# A minibinder against a Bacteroidota CHRD domain-containing protein

Target sequence (possibly one domain of the protein): MKLFQTTARFLVAATLLLSLGACDRDDDLFVRKEYSRVDVPLTGAQNFPPSPSSALGTMDIHYNTTTKLLSYTIRWSGLSGPVATAPIPGMSIHGMAPAGFPANPIQLFSLTGITRCATITNTSCGTYSGRLFVDGVLITEENLLNGVYYVSIRTAAFPLGELRAQIKF

Starting binder, 68 residues: MSKEKEQEPFEGYKDWISSLKEAMEEELEYLKESDDEDDKEEYEELLKSYEAVLKQSEAAEEKWEEKQ

In silico complex, binder last:
């Protein structure tokens, strides 16, 4: 009787140790293949210097380390006016700078891809979706995952930035 | 192989602002010479934006100096 109970308790303990080891090894063996973040806020306060705009935006971001594709969907409302179009498109990815510091654009967006809000006749409210290949030159995976690229939305009133958010997972 | 030296982030930003100013100045000259009524409205809007570039780039320079 006692030897049988002792044997059963030992087997259960060994099973638990293997399960814990398997979970820990699974974490150590996984290379993250995908990164996602939803509802990343775009605000005027994130600009350099901060913009007094009351506009707001959000973005969803996804990065696939196998395909090297960064995907993003940006939604905004309440811009001081339409997204700037000329001479330089008023939506872009910038890098490299951490939050609170400015950088030059590295990727300009095609503004014909903007979908306006149903009741708004201009781009002061809208949505944009795009993809960017992480080429290892203008944008690198290491820097992308360190959060030193950012989205900027610019208007005539705020030509150096109305809304901003870091691309950070 | 020699490694490329990264331009200091603020210097790259200032270079971009200079390029933006130049592009705006060229577009303003084009619109100023146009007889098209739509171009006259576009001229006035771009001029306001150009003035905002001047003001906001000055503010950015001041904020950068404060961080030094």
């Amino acid at each position: 009787m006692k030897l049988f109970q002792t044997t059963a308790r030992f087997l259960v303990a060994a099973t638990l140790l293997l399960s814990l080891g398997a979970c820990d090894r699974d974490d150590d063996l996984f290379v993250r293949k995908e990164y996602s973040r939803v509802d990343v806020p775009l605000t005027g306060a994130q600009n350099f210097p901060p913009s007094p705009s009351s506009a707001l935006g959000t973005m969803d971001i996804h990065y696939n380390t196998t395909t090297k594709l960064l995907s993003y969907t940006i939604r905004w409302s309440g811009l001081s006016g339409p997204v700037a179009t000329a001479p330089i498109p008023g939506m872009s990815i910038h890098g490299m700078a951490p939050a609170g510091f400015p950088a030059n654009p590295i990727q300009l967006f095609s503004l014909t891809g903007i979908t306006r809000c149903a009741t708004i006749t201009n781009t002061s409210c809208g949505t944009y979706s795009g993809r960017l290949f992480v080429d290892g030159v203008l944008i690198t995976e290491e820097n992308l995952l360190n959060g030193v690229y950012y989205v900027s939305i610019r208007t005539a009133a705020f030509p150096l930035g109305e809304l901003r958010a870091q691309i950070k997972f | 192989m020699s490694k490329e030296k990264e331009q200091e982030p603020f210097e790259g930003y200032k270079d971009w602002i200079s390029s933006l100013k130049e592009a705006m100045e060229e577009e303003l000259e084009y619109l100023k010479e146009s007889d098209d009524e739509d171009d006259k409205e576009e001229y006035e809007e771009l001029l306001k934006s150009y003035e905002a570039v001047l003001k906001q780039s000055e503010a950015a320079e001041e904020k950068w100096e404060e961080k030094q």

The site consists mostly of loops. Binder helix 1 lies against target P87, I88 and P102 to P105, while helix 2 runs from the target's A156 to L160 loop toward its F48 and F101. All structures and outcomes here are computed predictions, with no measured affinities behind them.

Each design adds mutations to the working design, meaning the best binder so far, and is compared with it. Residues belong to the binder unless marked as the target's.

## The F48, P102 and I88 loops

Design 1 is F10V+K63R. F10 rests on target P102, and K63 on target F48, P49 and P50. With this pair, the binder is predicted to bind far less avidly, so neither mutation is kept. V10 has no lasting contact, and R63 retains target F48 and P50. Valine is probably too short to replace an aromatic ring against proline, though the mutations are not tested separately.

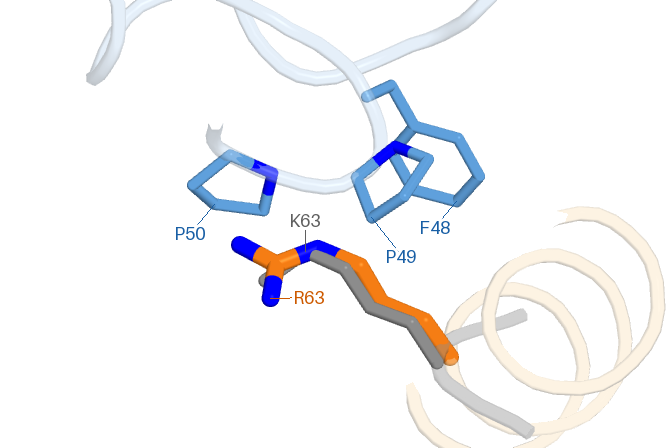
K63R beside target F48, P49 and P50, with the old side chain gray, the new one orange and target residues blue. Here and below, any dashes link polar atoms that lie close in one sampled model; some don't hold up in repeat predictions, and the text doesn't count them.

Design 2, L20A, changes the leucine that meets target I88. Should the binder carry L20A, its predicted affinity falls sharply, and the mutation is dropped. The binder can no longer be placed reliably on the target, which suggests that leucine supplies a hydrophobic anchor beyond a methyl group's reach.

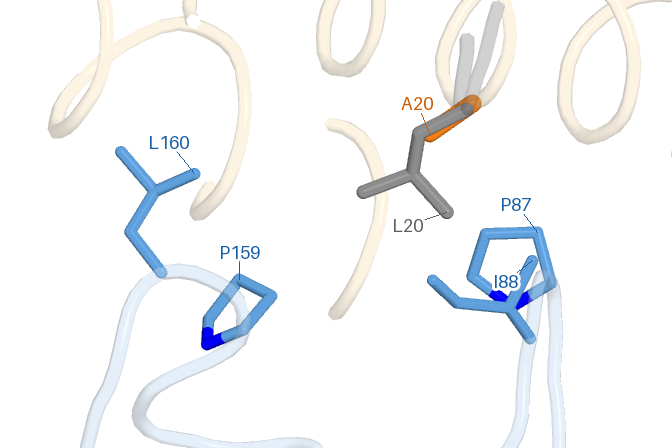
L20A with target P87, I88, P159 and L160.

Design 3, L20W+A23Y, changes the residues facing target I88 and P87, respectively. The pair greatly weakens computed affinity and is set aside. Again no trustworthy binding arrangement emerges. The large rings may not fit where helix and loop lie close, but either could be responsible.

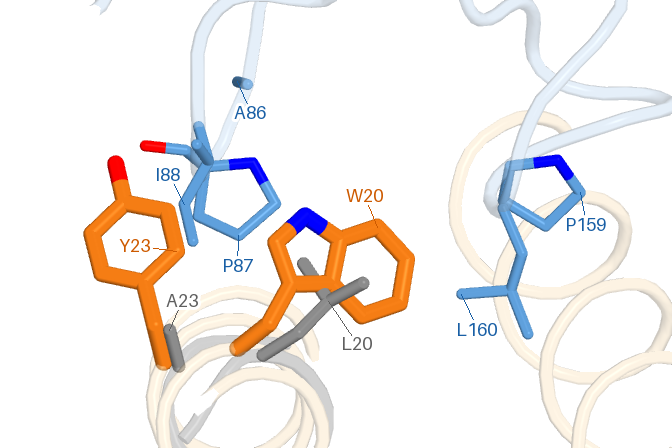
L20W+A23Y laid onto the earlier design's pose, with target A86, P87, I88, P159 and L160.

## Helix 2 at P159

Design 4 is V53A, at a valine touching target P159. The mutation leaves a stronger binder in the prediction, and this becomes the working design. A53 still touches target P159, as M24 now does. The G12 and Y13 backbones gain hydrogen bonds to target N104, while Q56 loses its bond to target A157. The smaller side chain plausibly lets the helices settle more comfortably around the proline.

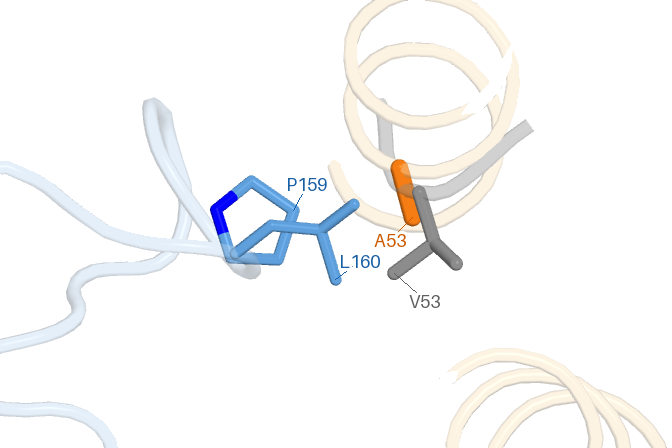
V53A with target P159 and L160.

Design 5 is A52L+K63R. A52 contacts target P159, and K63 contacts target F48 and P49. The modeled complex suggests that the pair tightens binding, and both join V53A in the working design. L52 spans target A157 and P159, and R63 extends to target P50. L20 also reaches target R154, although the G12 and Y13 hydrogen bonds disappear. Broader coverage of the loops may explain the gain, which cannot be assigned to either mutation alone.

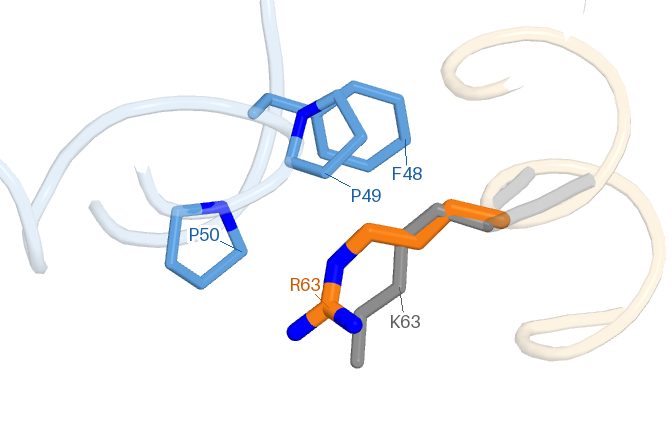
K63R with target F48, P49 and P50.

## Helix 1 along P102 to P105 and I88

Design 6, Y13M, replaces a ring lying over target P102 and A103. With Y13M, the binder is expected to bind less avidly, so tyrosine stays. M13 touches target F48 and P102 but not A103, and F10, I17 and L20 also lose contacts. A flexible chain may seat the helix less well than a rigid ring.

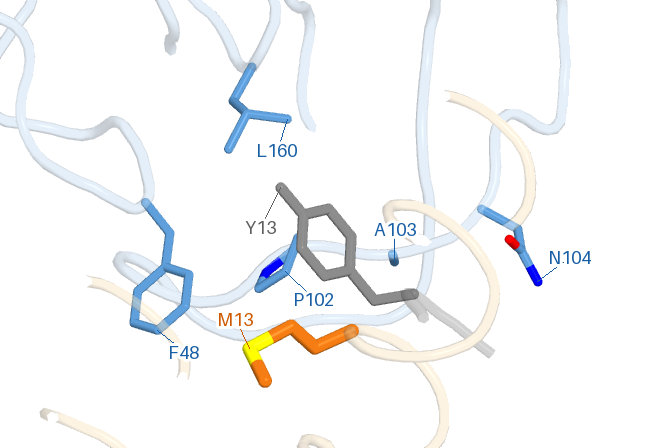
Y13M with target F48, P102, A103, N104 and L160.

Design 7 is F10L+L20M. F10 sits against target P102, and L20 against target I88 and R154. Should the binder carry both, its computed affinity drops steeply, and neither is kept. M20 lies among target P87, I88 and L160, whereas L10 makes no persistent contact. As in design 1, losing the ring is a likely cause, though methionine may contribute.

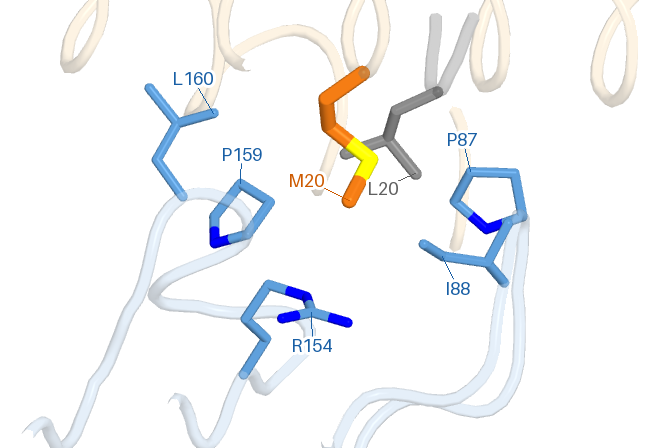
L20M with target P87, I88, R154, P159 and L160.

Design 8 is W16I+A23L. W16 bridges target I88, N104 and P105, and A23 meets target P87 and I88. The pair severely weakens predicted affinity and is discarded. I16 touches target P102 and A103 instead, and both L23 and L20 lose target I88. Isoleucine probably cannot span the loops as the broad indole does, and extra bulk at 23 may add to the problem.

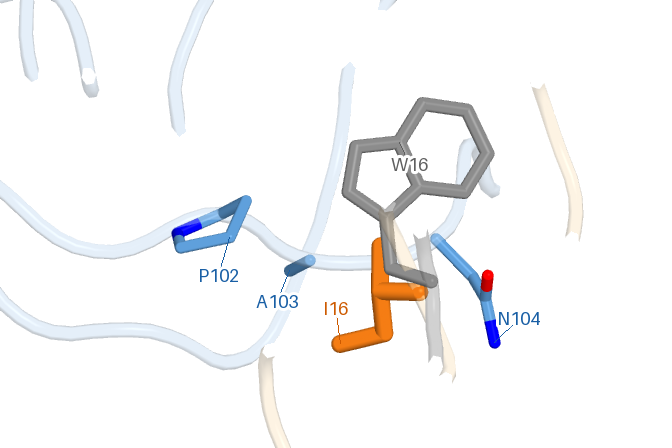
W16I with target P102, A103 and N104, the old binder laid onto the new pose.

## Around F48 and F101

Design 9 is A53N+K67Q. A53 faces target P159, and K67 lies across target F48 and F101. The mutations leave a weaker binder in the model, so the working design stands. N53 still meets target P159, while Q67 keeps only target F101. Asparagine, like valine, may be too large at 53, and glutamine lacks the long, positively charged chain that suits aromatic faces.

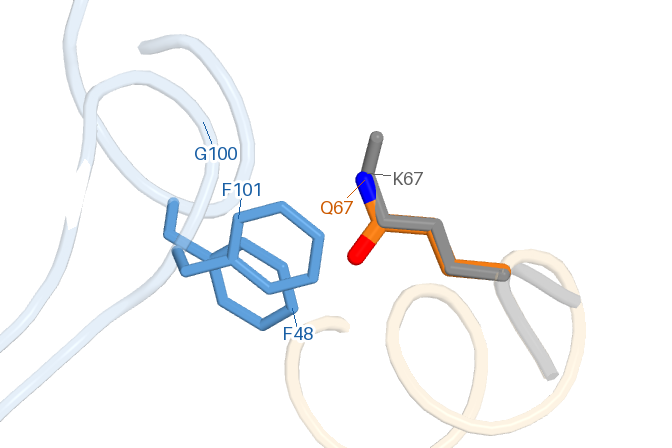
K67Q with target F48, G100 and F101.

Design 10 is Y13F+R63W. Y13 covers target P102 and A103, and R63 runs along target F48, P49 and P50. The modeled complex points to much looser binding, and the pair is dropped. F13 keeps only target P102. W63 meets target F48 and F101, while W64 loses target F48. The adjacent tryptophans may compete for that ring, and the missing tyrosine hydroxyl may also matter.

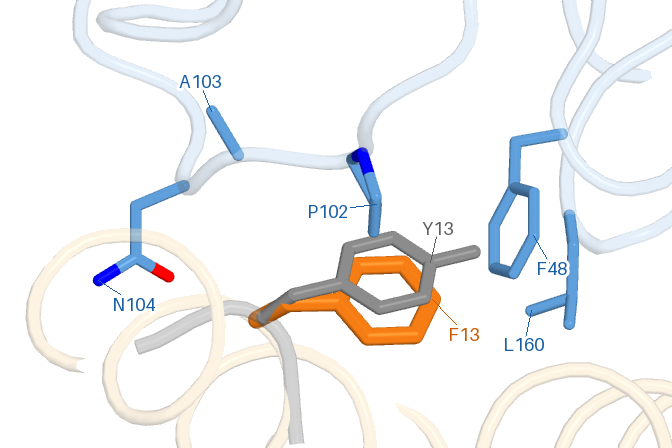
Y13F with target F48, P102, A103, N104 and L160.

Design 11, F10S+R63H, changes the ring on target P102 and the arginine along target F48 to P50. With these mutations, the binder is predicted to bind less avidly, and neither goes forward. S10 has no stable partner, H63 reaches only target F48, and K67 loses that residue. Both replacements seem too short to preserve the earlier packing.

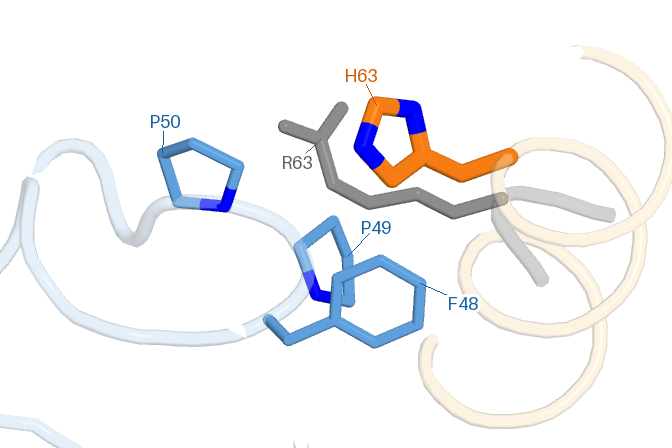
R63H with target F48, P49 and P50.

## The interface rim and the adjoining loops

Design 12 is E27Y+E45V. E27 grazes target A86 and P87, and E45 rests against target A156. Should the binder carry this pair, its expected affinity falls a long way, so both glutamates stay. Y27 presses against target A86 and P87, V45 loses regular contact, and the binder shifts, taking L20 off target I88 and R154. The new rim contact may come at the expense of central packing.

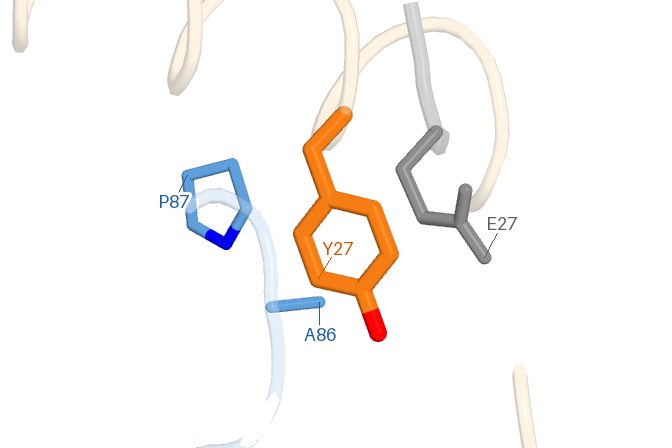
E27Y with target A86 and P87.

Design 13 is Q56K+R63I. Q56 hydrogen-bonds to the backbone of target A157 and L160 and lies against target P159 and L160, while R63 follows target F48 to P50. The pair weakens modeled affinity and is not kept. K56 touches only target L160, without the hydrogen bonds, and I63 only target F48. Lysine cannot both donate and accept hydrogen bonds as an amide does, which may explain part of the loss.

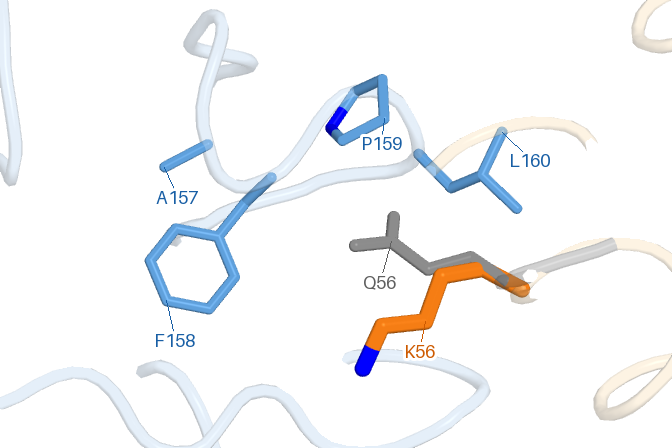
Q56K with target A157, F158, P159 and L160.

Design 14 is L20P+E27I. L20 contacts target I88 and R154, and E27 skims target A86 and P87. The mutations leave a far weaker predicted binder and are discarded. The model finds no dependable placement. Proline probably both removes the leucine anchor and distorts helix 1, though the share due to I27 is unknown.

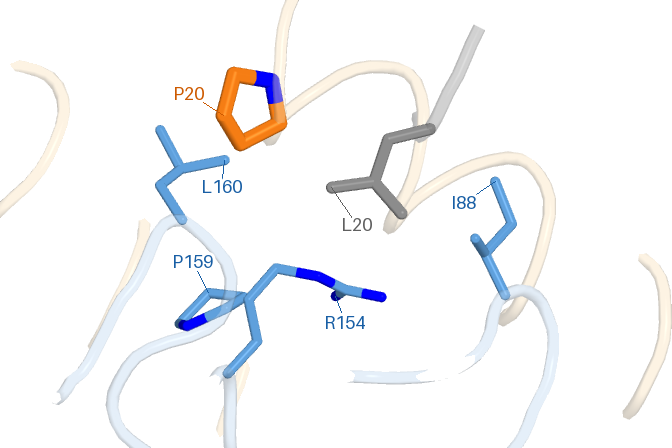
L20P laid onto the earlier design's pose, with target I88, R154, P159 and L160.

Design 15 is P9S+E27R. P9 has no consistent target contact, and E27 only brushes target A86 and P87. The modeled complex suggests tighter binding, and both mutations enter the working design. S9 hydrogen-bonds to the backbone of target M96 and P102, while R27 remains peripheral. M1 gains target M96 and P98, and E6 gains target F101, though R63 loses target P50. Serine may help the N-terminus settle against this loop, but a charge effect from E27R cannot be excluded.

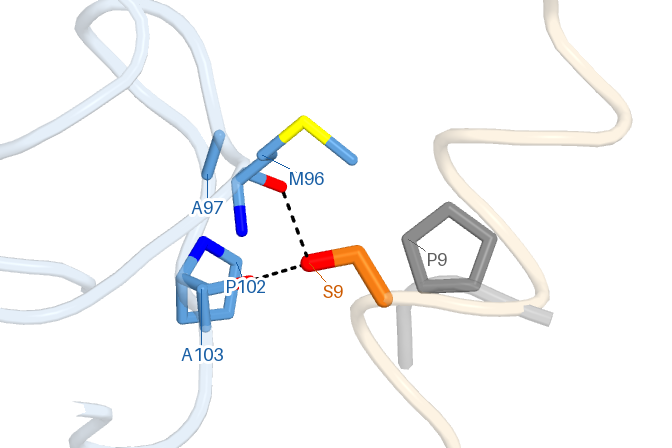
P9S with target M96, A97, P102 and A103.

Design 16, E45I, changes the glutamate beside target A156. With E45I, the binder is expected to bind about as before, so the working design keeps E45. I45 makes only glancing contact with target A156, suggesting that this position contributes little.

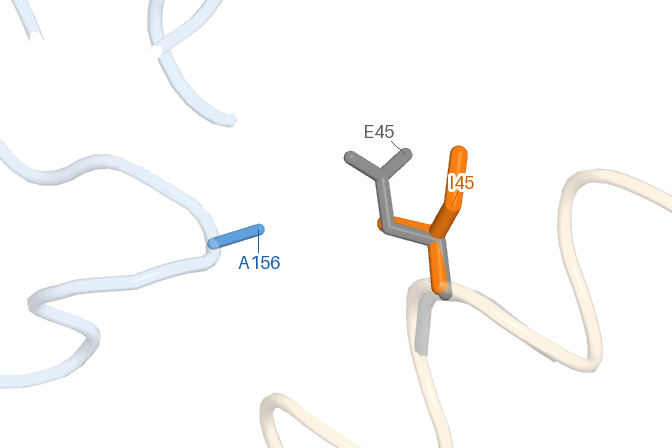
E45I with target A156.

## What the target wants from a binder

The best overall is design 15, which carries P9S+E27R+A52L+V53A+K63R and is predicted to bind far better than the start, with a confidently modeled interface.

Final sequence: MSKEKEQESFEGYKDWISSLKEAMEERLEYLKESDDEDDKEEYEELLKSYELALKQSEAAEERWEEKQ

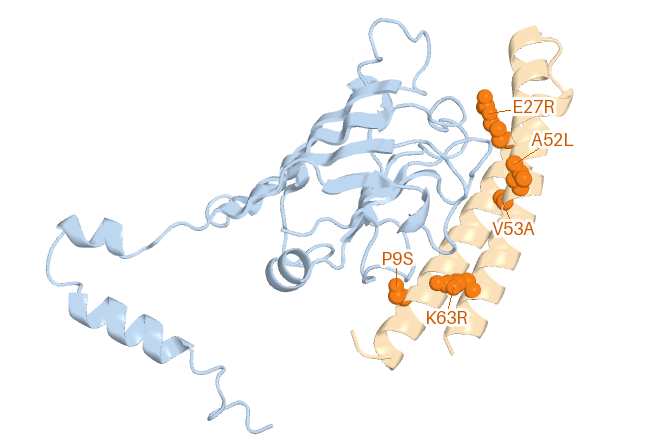
The whole final complex, with the target pale blue, the binder pale orange and side chains that differ from the start as orange spheres.

On helix 1, the predictions favor aromatic F10, Y13 and W16 along target P102 to P105, leucine at 20 against target I88, and a small residue at 23 beside target P87. Single mutations support Y13 and L20, while the others are inferred from pairs. Serine at 9, which bonds to the target backbone, is favored together with arginine at 27.

On helix 2, they favor a small alanine at 53 against target P159. Paired mutations also point to a larger hydrophobic leucine at 52, a hydrogen-bonding glutamine at 56, and long, positively charged R63 and K67 flanking W64 at the target's F48 and F101 patch. Position 45 accepts either glutamate or isoleucine.

The predictions argue against trimming the helix 1 aromatics, replacing L20, adding bulk at 23 or 53, or giving up the amide at 56. They also counsel caution with a bulky rim residue such as tyrosine at 27, since a new contact there may pull the binder off its central anchors.